The target was a WhiB-like iron-sulfur binding domain protein from an uncultured Caudovirales phage, possibly one domain of a longer chain: MTLRQIERKYIELQEAIRNNDGVQCAELPSVFFPNDEPDPESRQVMVDVAKQICNDCPVKLRCFDYALSAGMHGIWGGTTYEERQKLKASS

The starting binder was a 117-residue nanobody (VHH): QVQLVESGGGLVQAGGSLRLSCAASGITVSDYVMAWYRQDPGKQRALVARIISESSIKYDDSVKGRFTISRDNAKNTVHLQMNSLKPEDTAVYYCNAFEVTTGEHYWGQGTQVTVSS

The two are predicted to dock like this:
């Protein structure tokens, strides 16, 4: 994946966010970075909450696509970094 | 309930074309990673083409330039245009929907493509 292809996906994601008047995850940013939480049970709760928020997000798939391509940490499109690494290895 | 129904397979001479269709119900195709897989007897299903969006499409190297995956959101369908077909393309082709949040895959029943030399 080239840097220009990744930049295009970022621009498309930002346009989609703007066209939907923002995203709900911006109101709860800390739950989208579970690896910053030292307690394992709290990390799982954060993942579950973030996935619920992302499940209803109108830009979910574009968000996932950008993060997969760009190697982002955190939860994007309802997926964890670890889940996206597994998807890259199997494709 | 999720249902994927493939159509458009059949017998075709080498060099010919086929257009596979996948009609989806119980999901909206624009919310899923949609793909076509193929299966040879005794082997695991292998990715042929995957579409996340019109700007995010992946093809197996053996089909690049010959096959085109596309999505019709209004009809809730996914297609595989198969051009310049070779005998090696003979397989059962499956439509797949992947829900990224849950990691679940949904499969159709498959459609046979047979390319004669």
């Amino acid at each position: 994946m080239t840097l220009r292809q990744i930049e295009r996906k970022y621009i498309e994601l930002q346009e989609a966010i703007r066209n939907n008047d923002g995203v709900q995850c911006a109101e709860l940013p800390s739950v989208f970075f579970p690896n910053d939480e030292p307690d394992p049970e709290s990390r799982q709760v954060m993942v579950d909450v973030a996935k619920q928020i992302c499940n209803d997000c109108p830009v979910k798939l574009r968000c996932f696509d950008y993060a997969l391509s760009a190697g982002m940490h955190g939860i994007w499109g309802g997926t964890t970094y670890e889940e996206r690494q597994k998807l890259k290895a199997s494709s | 309930q999720v249902q994927l129904v493939e159509s458009g397979g059949g017998l075709v001479q080498a060099g010919g074309s086929l257009r596979l269709s996948c009609a989806a119900s119980g999901i909206t195709v624009s919310d899923y990673v949609m793909a076509w897989y193929r299966q040879d007897p005794g082997k695991q299903r292998a990715l042929v083409a995957r579409i996340i969006s019109e700007s995010s499409i992946k093809y197996d190297d053996s089909v690049k330039g010959r096959f085109t995956i596309s999505r019709d959101n209004a009809k809730n369908t996914v297609h595989l245009q198969m051009n310049s077909l070779k005998p090696e393309d003979t397989a059962v082709y499956y439509c797949n929907a992947f829900e990224v949040t849950t990691g679940e895959h949904y499969w159709g029943q498959g459609t046979q493509v047979t390319v004669s030399s």

The site was mostly helical, with the target's R8, K9 and E12 in one stretch and K60, L61, F64 and D65 in another. In the binder's CDR2, I52 lay against the target's L61 and D65, S55 hydrogen-bonded to E12, and S56 to K9 and D65. In CDR3, F98 rested on the target's L87, E99 formed a salt bridge with K60, V100 met F64 and loop residue T79, and T101 made a backbone hydrogen bond to K51.

Numbering is sequential along each chain and follows no antibody scheme. All structures and binding effects here were computed, and only experiments could confirm them. Each step altered the working design, the best so far, and was compared with it.

The predicted binding verdict on F98N was steady. The binder's phenylalanine had covered the target's L87, whereas asparagine found no lasting partner, and the binder's S55 also lost its hydrogen bond to E12. The L87 contact seemed dispensable, and the starting design stayed.

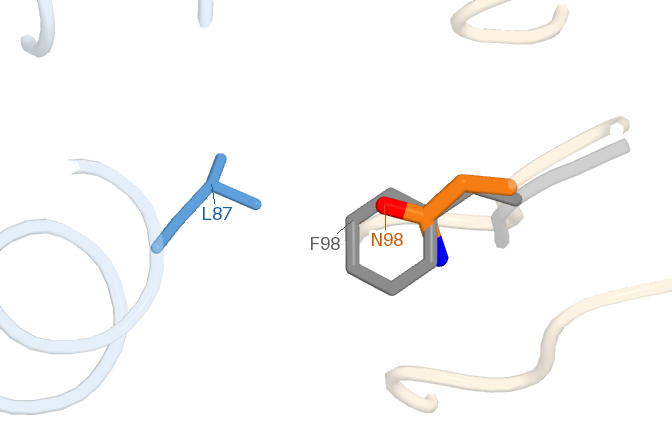
F98N is shown with L87, with the old side chain gray, the new one orange and target residues blue, as in all the close-ups. Only one of the repeated predictions is pictured each time, with dashes for its possible hydrogen bonds; the text goes by what most predictions agree on, which may be fewer bonds.

When S53G was put into the binder, predicted affinity fell. This CDR2 serine had only grazed the target's R62 and D65, but with glycine the complex could not be modelled reliably. Removing the side chain may have left the loop too flexible.

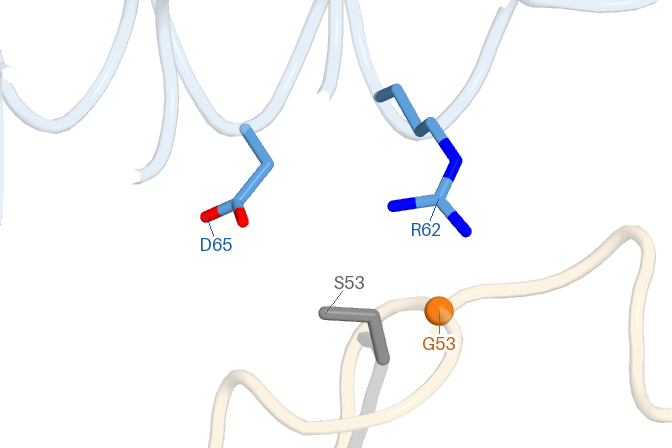
S53G is shown with the target's R62 and D65.

The estimate for R50Q was unchanged binding. The arginine in CDR2 had brushed the target's S91, and glutamine made no consistent contact, so this peripheral touch probably counted for little. R50 stayed.

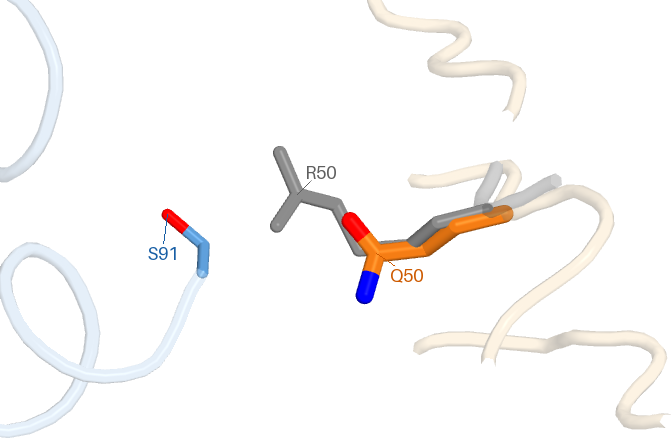
R50Q is shown with the target's S91.

For D31S, the modelled verdict on binding was steady. Aspartate and serine at this CDR1 position both just reached the target's L61, which offers a charge nothing to pair with. The working design kept D31.

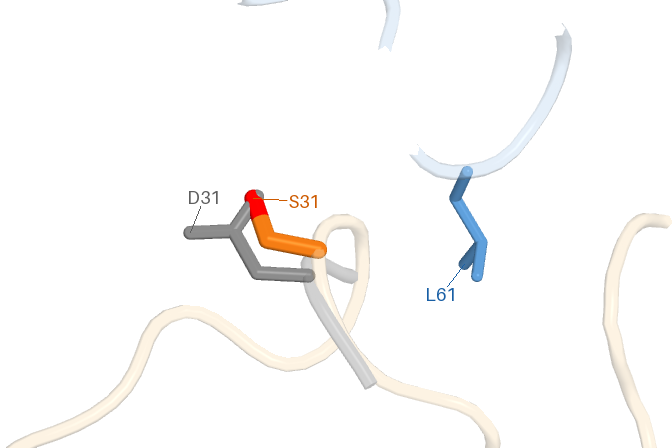
D31S is shown with the target's L61.

With G103P in the binder, predicted affinity rose. Neither residue at this CDR3 position made lasting contact with the target, so contacts did not explain the gain. Proline restricts the backbone and may have steadied the loop carrying V100 and T101. The substitution entered the working design.

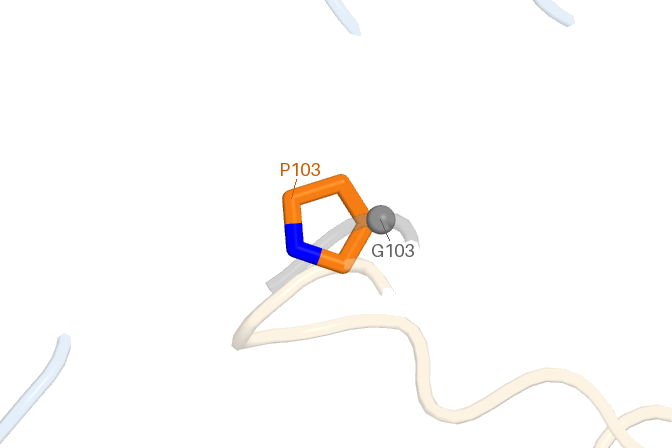
G103P is shown with no target residue near enough to draw.

The next step, S53V, was expected to strengthen binding. Serine had only skimmed the target's D65, while valine settled against L61 and R62. The binder's I52 shifted from L61 to F64, and its V100 gained K60 and L61. A branched, nonpolar side chain plausibly filled space that serine and glycine could not. V53 was carried forward.

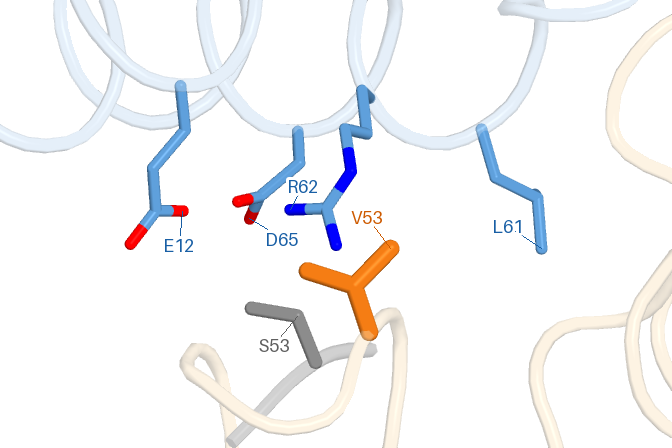
S53V is shown with the target's E12, L61, R62 and D65.

The computed binding verdict on S56E was a decline. The serine hydroxyl had hydrogen-bonded to both the target's K9 and its D65. Glutamate made a salt bridge with K9 but pressed a negative charge against D65, and the repulsion and extra length probably outweighed the new pairing. S56 remained.

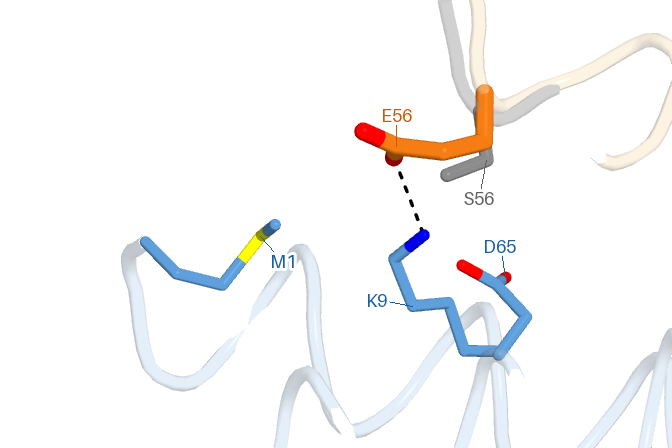
S56E is shown with the target's M1, K9 and D65.

When E99R was introduced, predicted affinity held. The salt bridge to the target's K60 gave way to a hydrogen bond with N55, and the binder's T101 traded its packing against K51 for packing and a hydrogen bond with N55. These exchanges may have cancelled out, and E99 stayed.

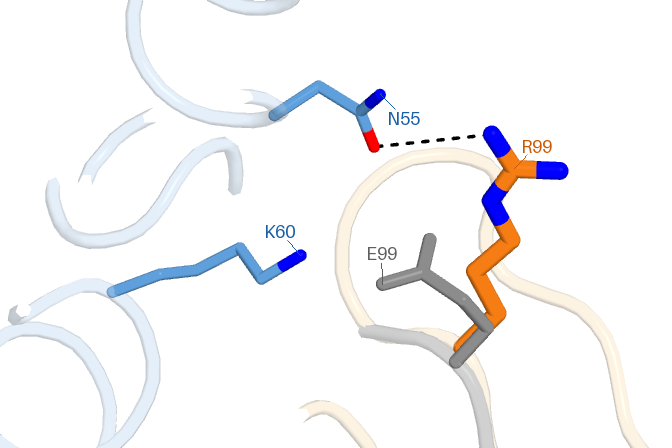
E99R is shown with the target's N55 and K60.

The calculations suggested that Y32K+S55Y strengthened binding. At binder position 55, a hydrogen bond to the target's E12 was replaced by an aromatic ring lying against K9 and E12, whose side chains offer nonpolar stems. In CDR1, Y32 had brushed L61, and its replacement put a positive charge near the target's K60, normally a liability. However, the binder's D31 now formed a salt bridge with K60, and T101 gained K60 packing and a hydrogen bond to N55. Packing of V53 with R62 and of T101 with K51 was lost. Neither substitution could be credited alone, and both joined the working design.

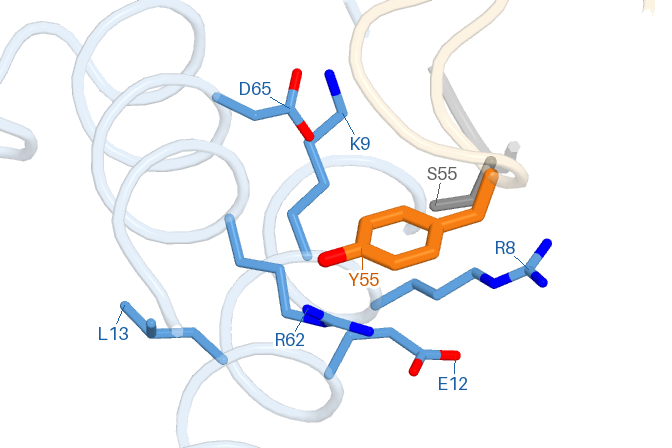
S55Y is shown with the target's R8, K9, E12, L13, R62 and D65.

For Y55R, the predicted binding verdict was a decline. Arginine formed a salt bridge with the target's E12, but it left K9 and lay against the similarly charged R8. This mixed-charge patch seemed to suit a neutral ring better, and Y55 was retained.

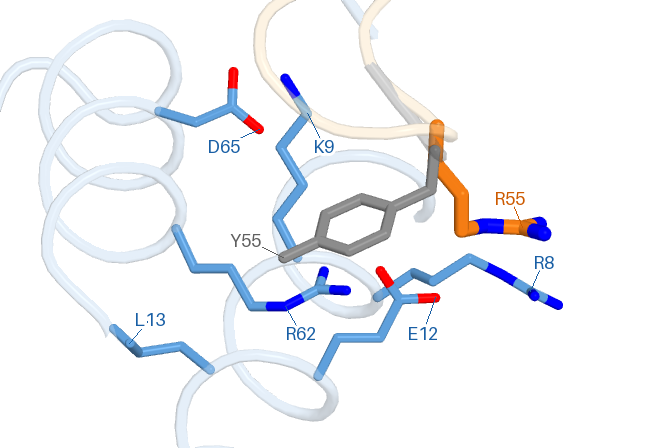
Y55R is shown with the target's R8, K9, E12, L13, R62 and D65.

With S56I in the binder, predicted affinity fell sharply. Isoleucine touched the target's D65 but could not replace the hydrogen bonds to it and K9. Packing was also lost between the binder's I52 and F64, Y55 and K9, and T101 and K60. As with glutamate, a larger residue appeared to fit poorly where the small hydroxyl had served both charges.

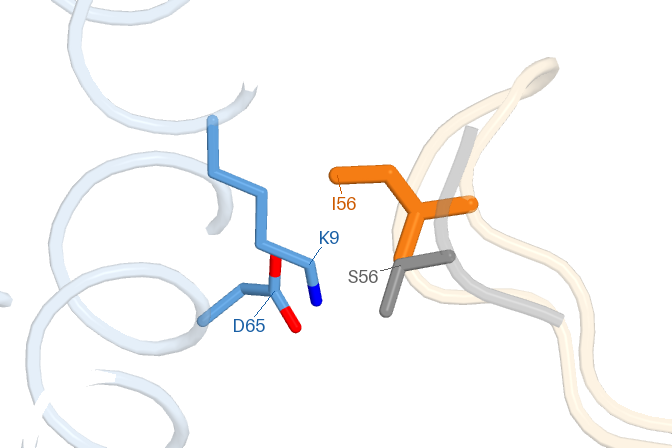
S56I is shown with the target's K9 and D65.

The expectation for I52V was unchanged binding. Valine met the target's F64 and D65 just as isoleucine had, so the extra carbon seemed unnecessary. The working design kept I52.

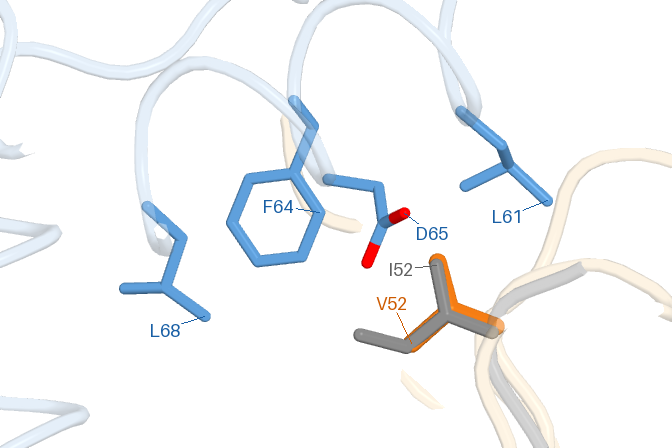
I52V is shown with the target's L61, F64, D65 and L68.

The modelled binding verdict on Y55R+S56R was a steep decline. The binder's R55 paired with the target's E12 but gave up tyrosine's packing. R56 replaced serine's hydrogen bonds with a salt bridge to D65 and a hydrogen bond to S69, while bringing positive charge near K9. The binder's V33 also lost F64. Since Y55R alone had cost less, S56R probably added to the damage. It mirrored S56E, as either charge attracted one of the target's K9 and D65 and repelled the other.

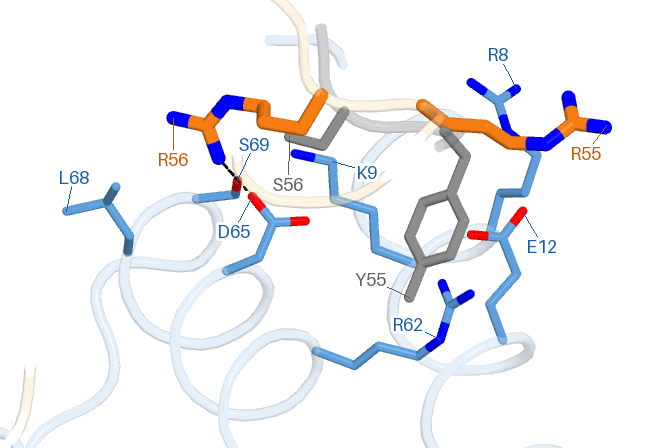
Y55R+S56R is shown with the target's R8, K9, E12, R62, D65, L68 and S69.

When Y55L+T101I was put into the binder, predicted affinity fell. Leucine kept tyrosine's contacts with the target's K9 and E12 and added R8. Isoleucine preserved the backbone hydrogen bond to K51 and spread its packing from K60 and G78 to K51, C54 and N55, but lost the hydrogen bond to N55. The missing ring, the missing threonine hydroxyl or both may have been responsible, and the pair was dropped.

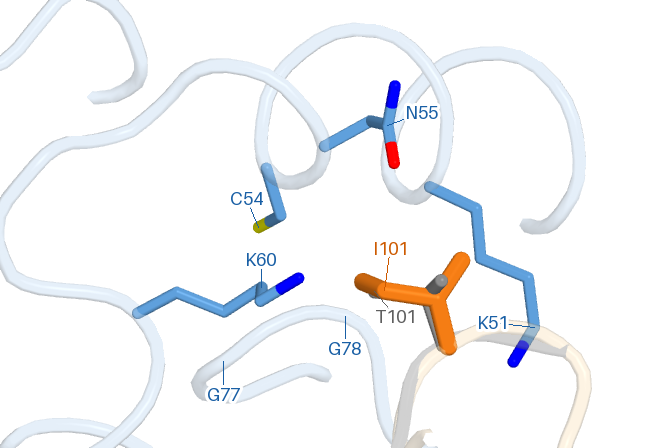
T101I is shown with the target's K51, C54, N55, K60, G77 and G78.

By the computed estimate, F98I left binding as it was. Isoleucine took over the contact with the target's L87, and the binder's R50 gained a hydrogen bond to S91. Together with F98N, this suggested a tolerant position, and F98 stayed.

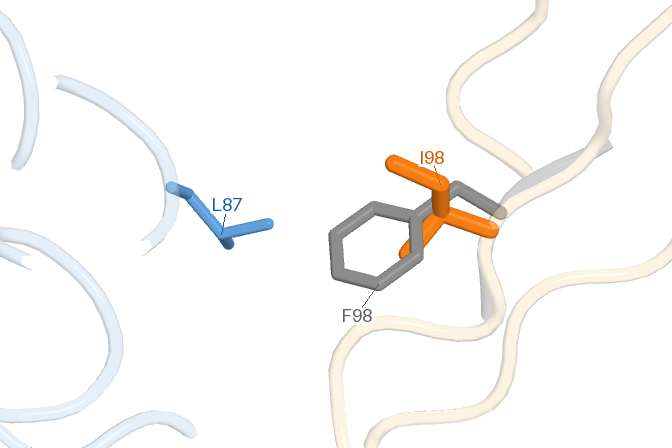
F98I is shown with the target's L87.

For D31Q+V100Y, the predicted binding verdict was a decline. Glutamine gave up the salt bridge to the target's K60 and only grazed K60 and L61. Tyrosine kept valine's contacts with K60, F64 and T79, adding L61 and a hydrogen bond to the backbone of G77. Elsewhere, the binder's E99 lost its salt bridge to K60 and V33 lost F64. Leaving K60 without acidic partners or crowding the site with a ring could each explain the result. D31S had been harmless, but was tried before D31 paired with K60. Neither substitution was kept.

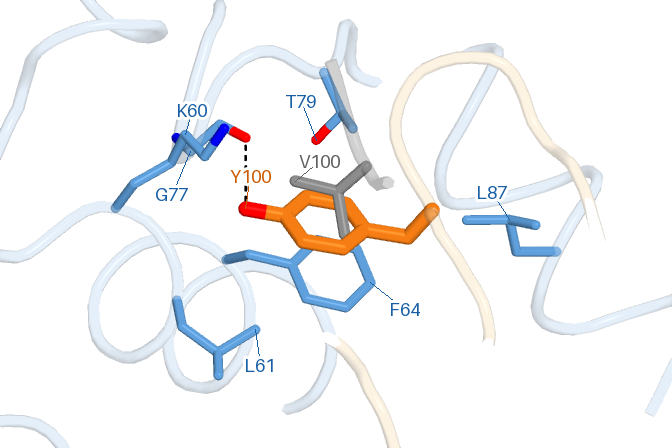
V100Y is shown with the target's K60, L61, F64, G77, T79 and L87.

With K32R+I52T in the binder, predicted affinity dropped steeply. K32 had sat near the target's K60, and I52 against F64 and D65, but the variant had no trustworthy placement from which to read new contacts. Threonine is about the size of the tolerated valine, so its polarity beside F64 was one suspect, and a bulkier cation near K60 was another. The working design stood.

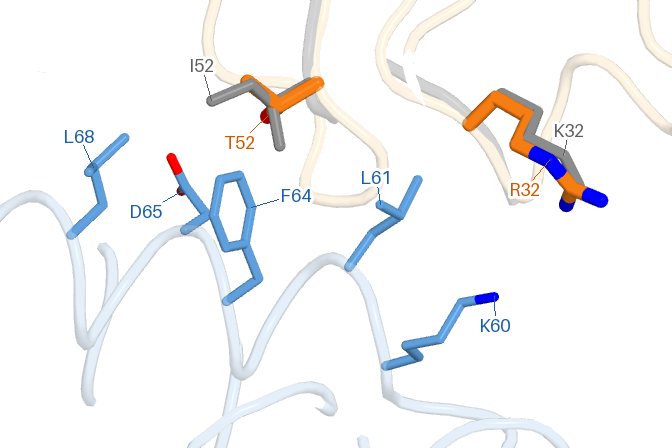
K32R+I52T is laid onto the earlier design's pose, with the target's K60, L61, F64, D65 and L68.

The calculations suggested that V100I left binding unchanged. Isoleucine kept the contacts with the target's K60, F64 and T79 and also reached G77. There seemed to be room for another carbon but little reward for it, so V100 stayed.

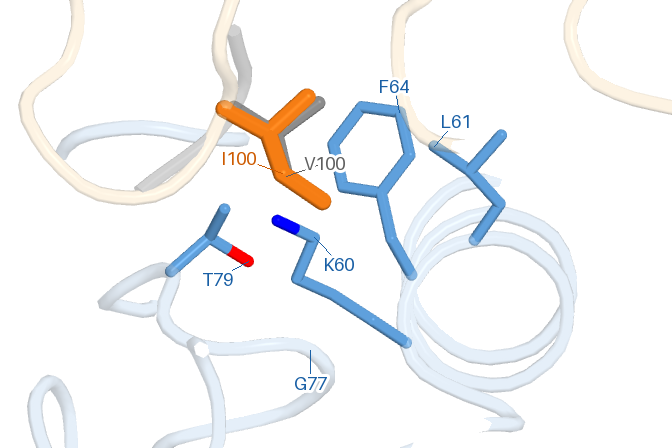
V100I is shown with the target's K60, L61, F64, G77 and T79.

The best design overall carried Y32K+S53V+S55Y+G103P, had a confidently modelled interface, and was predicted to bind far better than the start: QVQLVESGGGLVQAGGSLRLSCAASGITVSDKVMAWYRQDPGKQRALVARIIVEYSIKYDDSVKGRFTISRDNAKNTVHLQMNSLKPEDTAVYYCNAFEVTTPEHYWGQGTQVTVSS

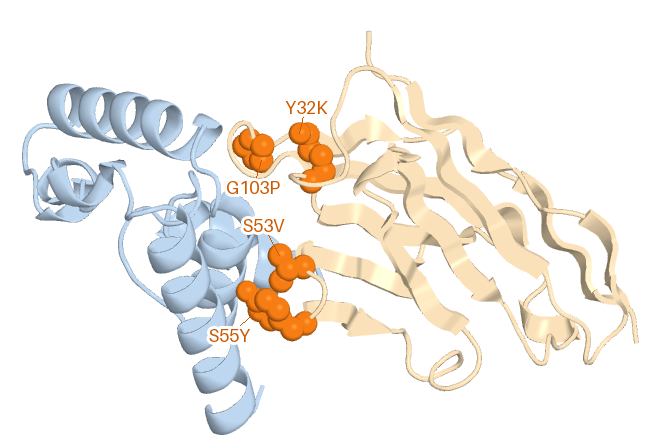
The whole final complex is shown with the target pale blue, the binder pale orange and side chains that differ from the start as orange spheres.

For this target, the predictions favored compact nonpolar side chains around its L61 and F64: valine at binder position 53, and valine or isoleucine at 52 and 100. They favored a small hydroxyl at 56, between the target's K9 and D65, and tyrosine at 55 across K9 and E12, although tyrosine arrived together with K32. Proline at 103 was favored without direct contact. The best design also placed D31 and E99 by the target's K60 and T101 by K51 and N55, though 99 accepted arginine and the roles of 31 and 101 in this design were not isolated. Positions 50 and 98 tolerated the changes tried. Above all, the predictions argued against charge or bulk at 56, and also against arginine at 55 and glycine at 53. New salt bridges did not pay where they brought a like charge alongside.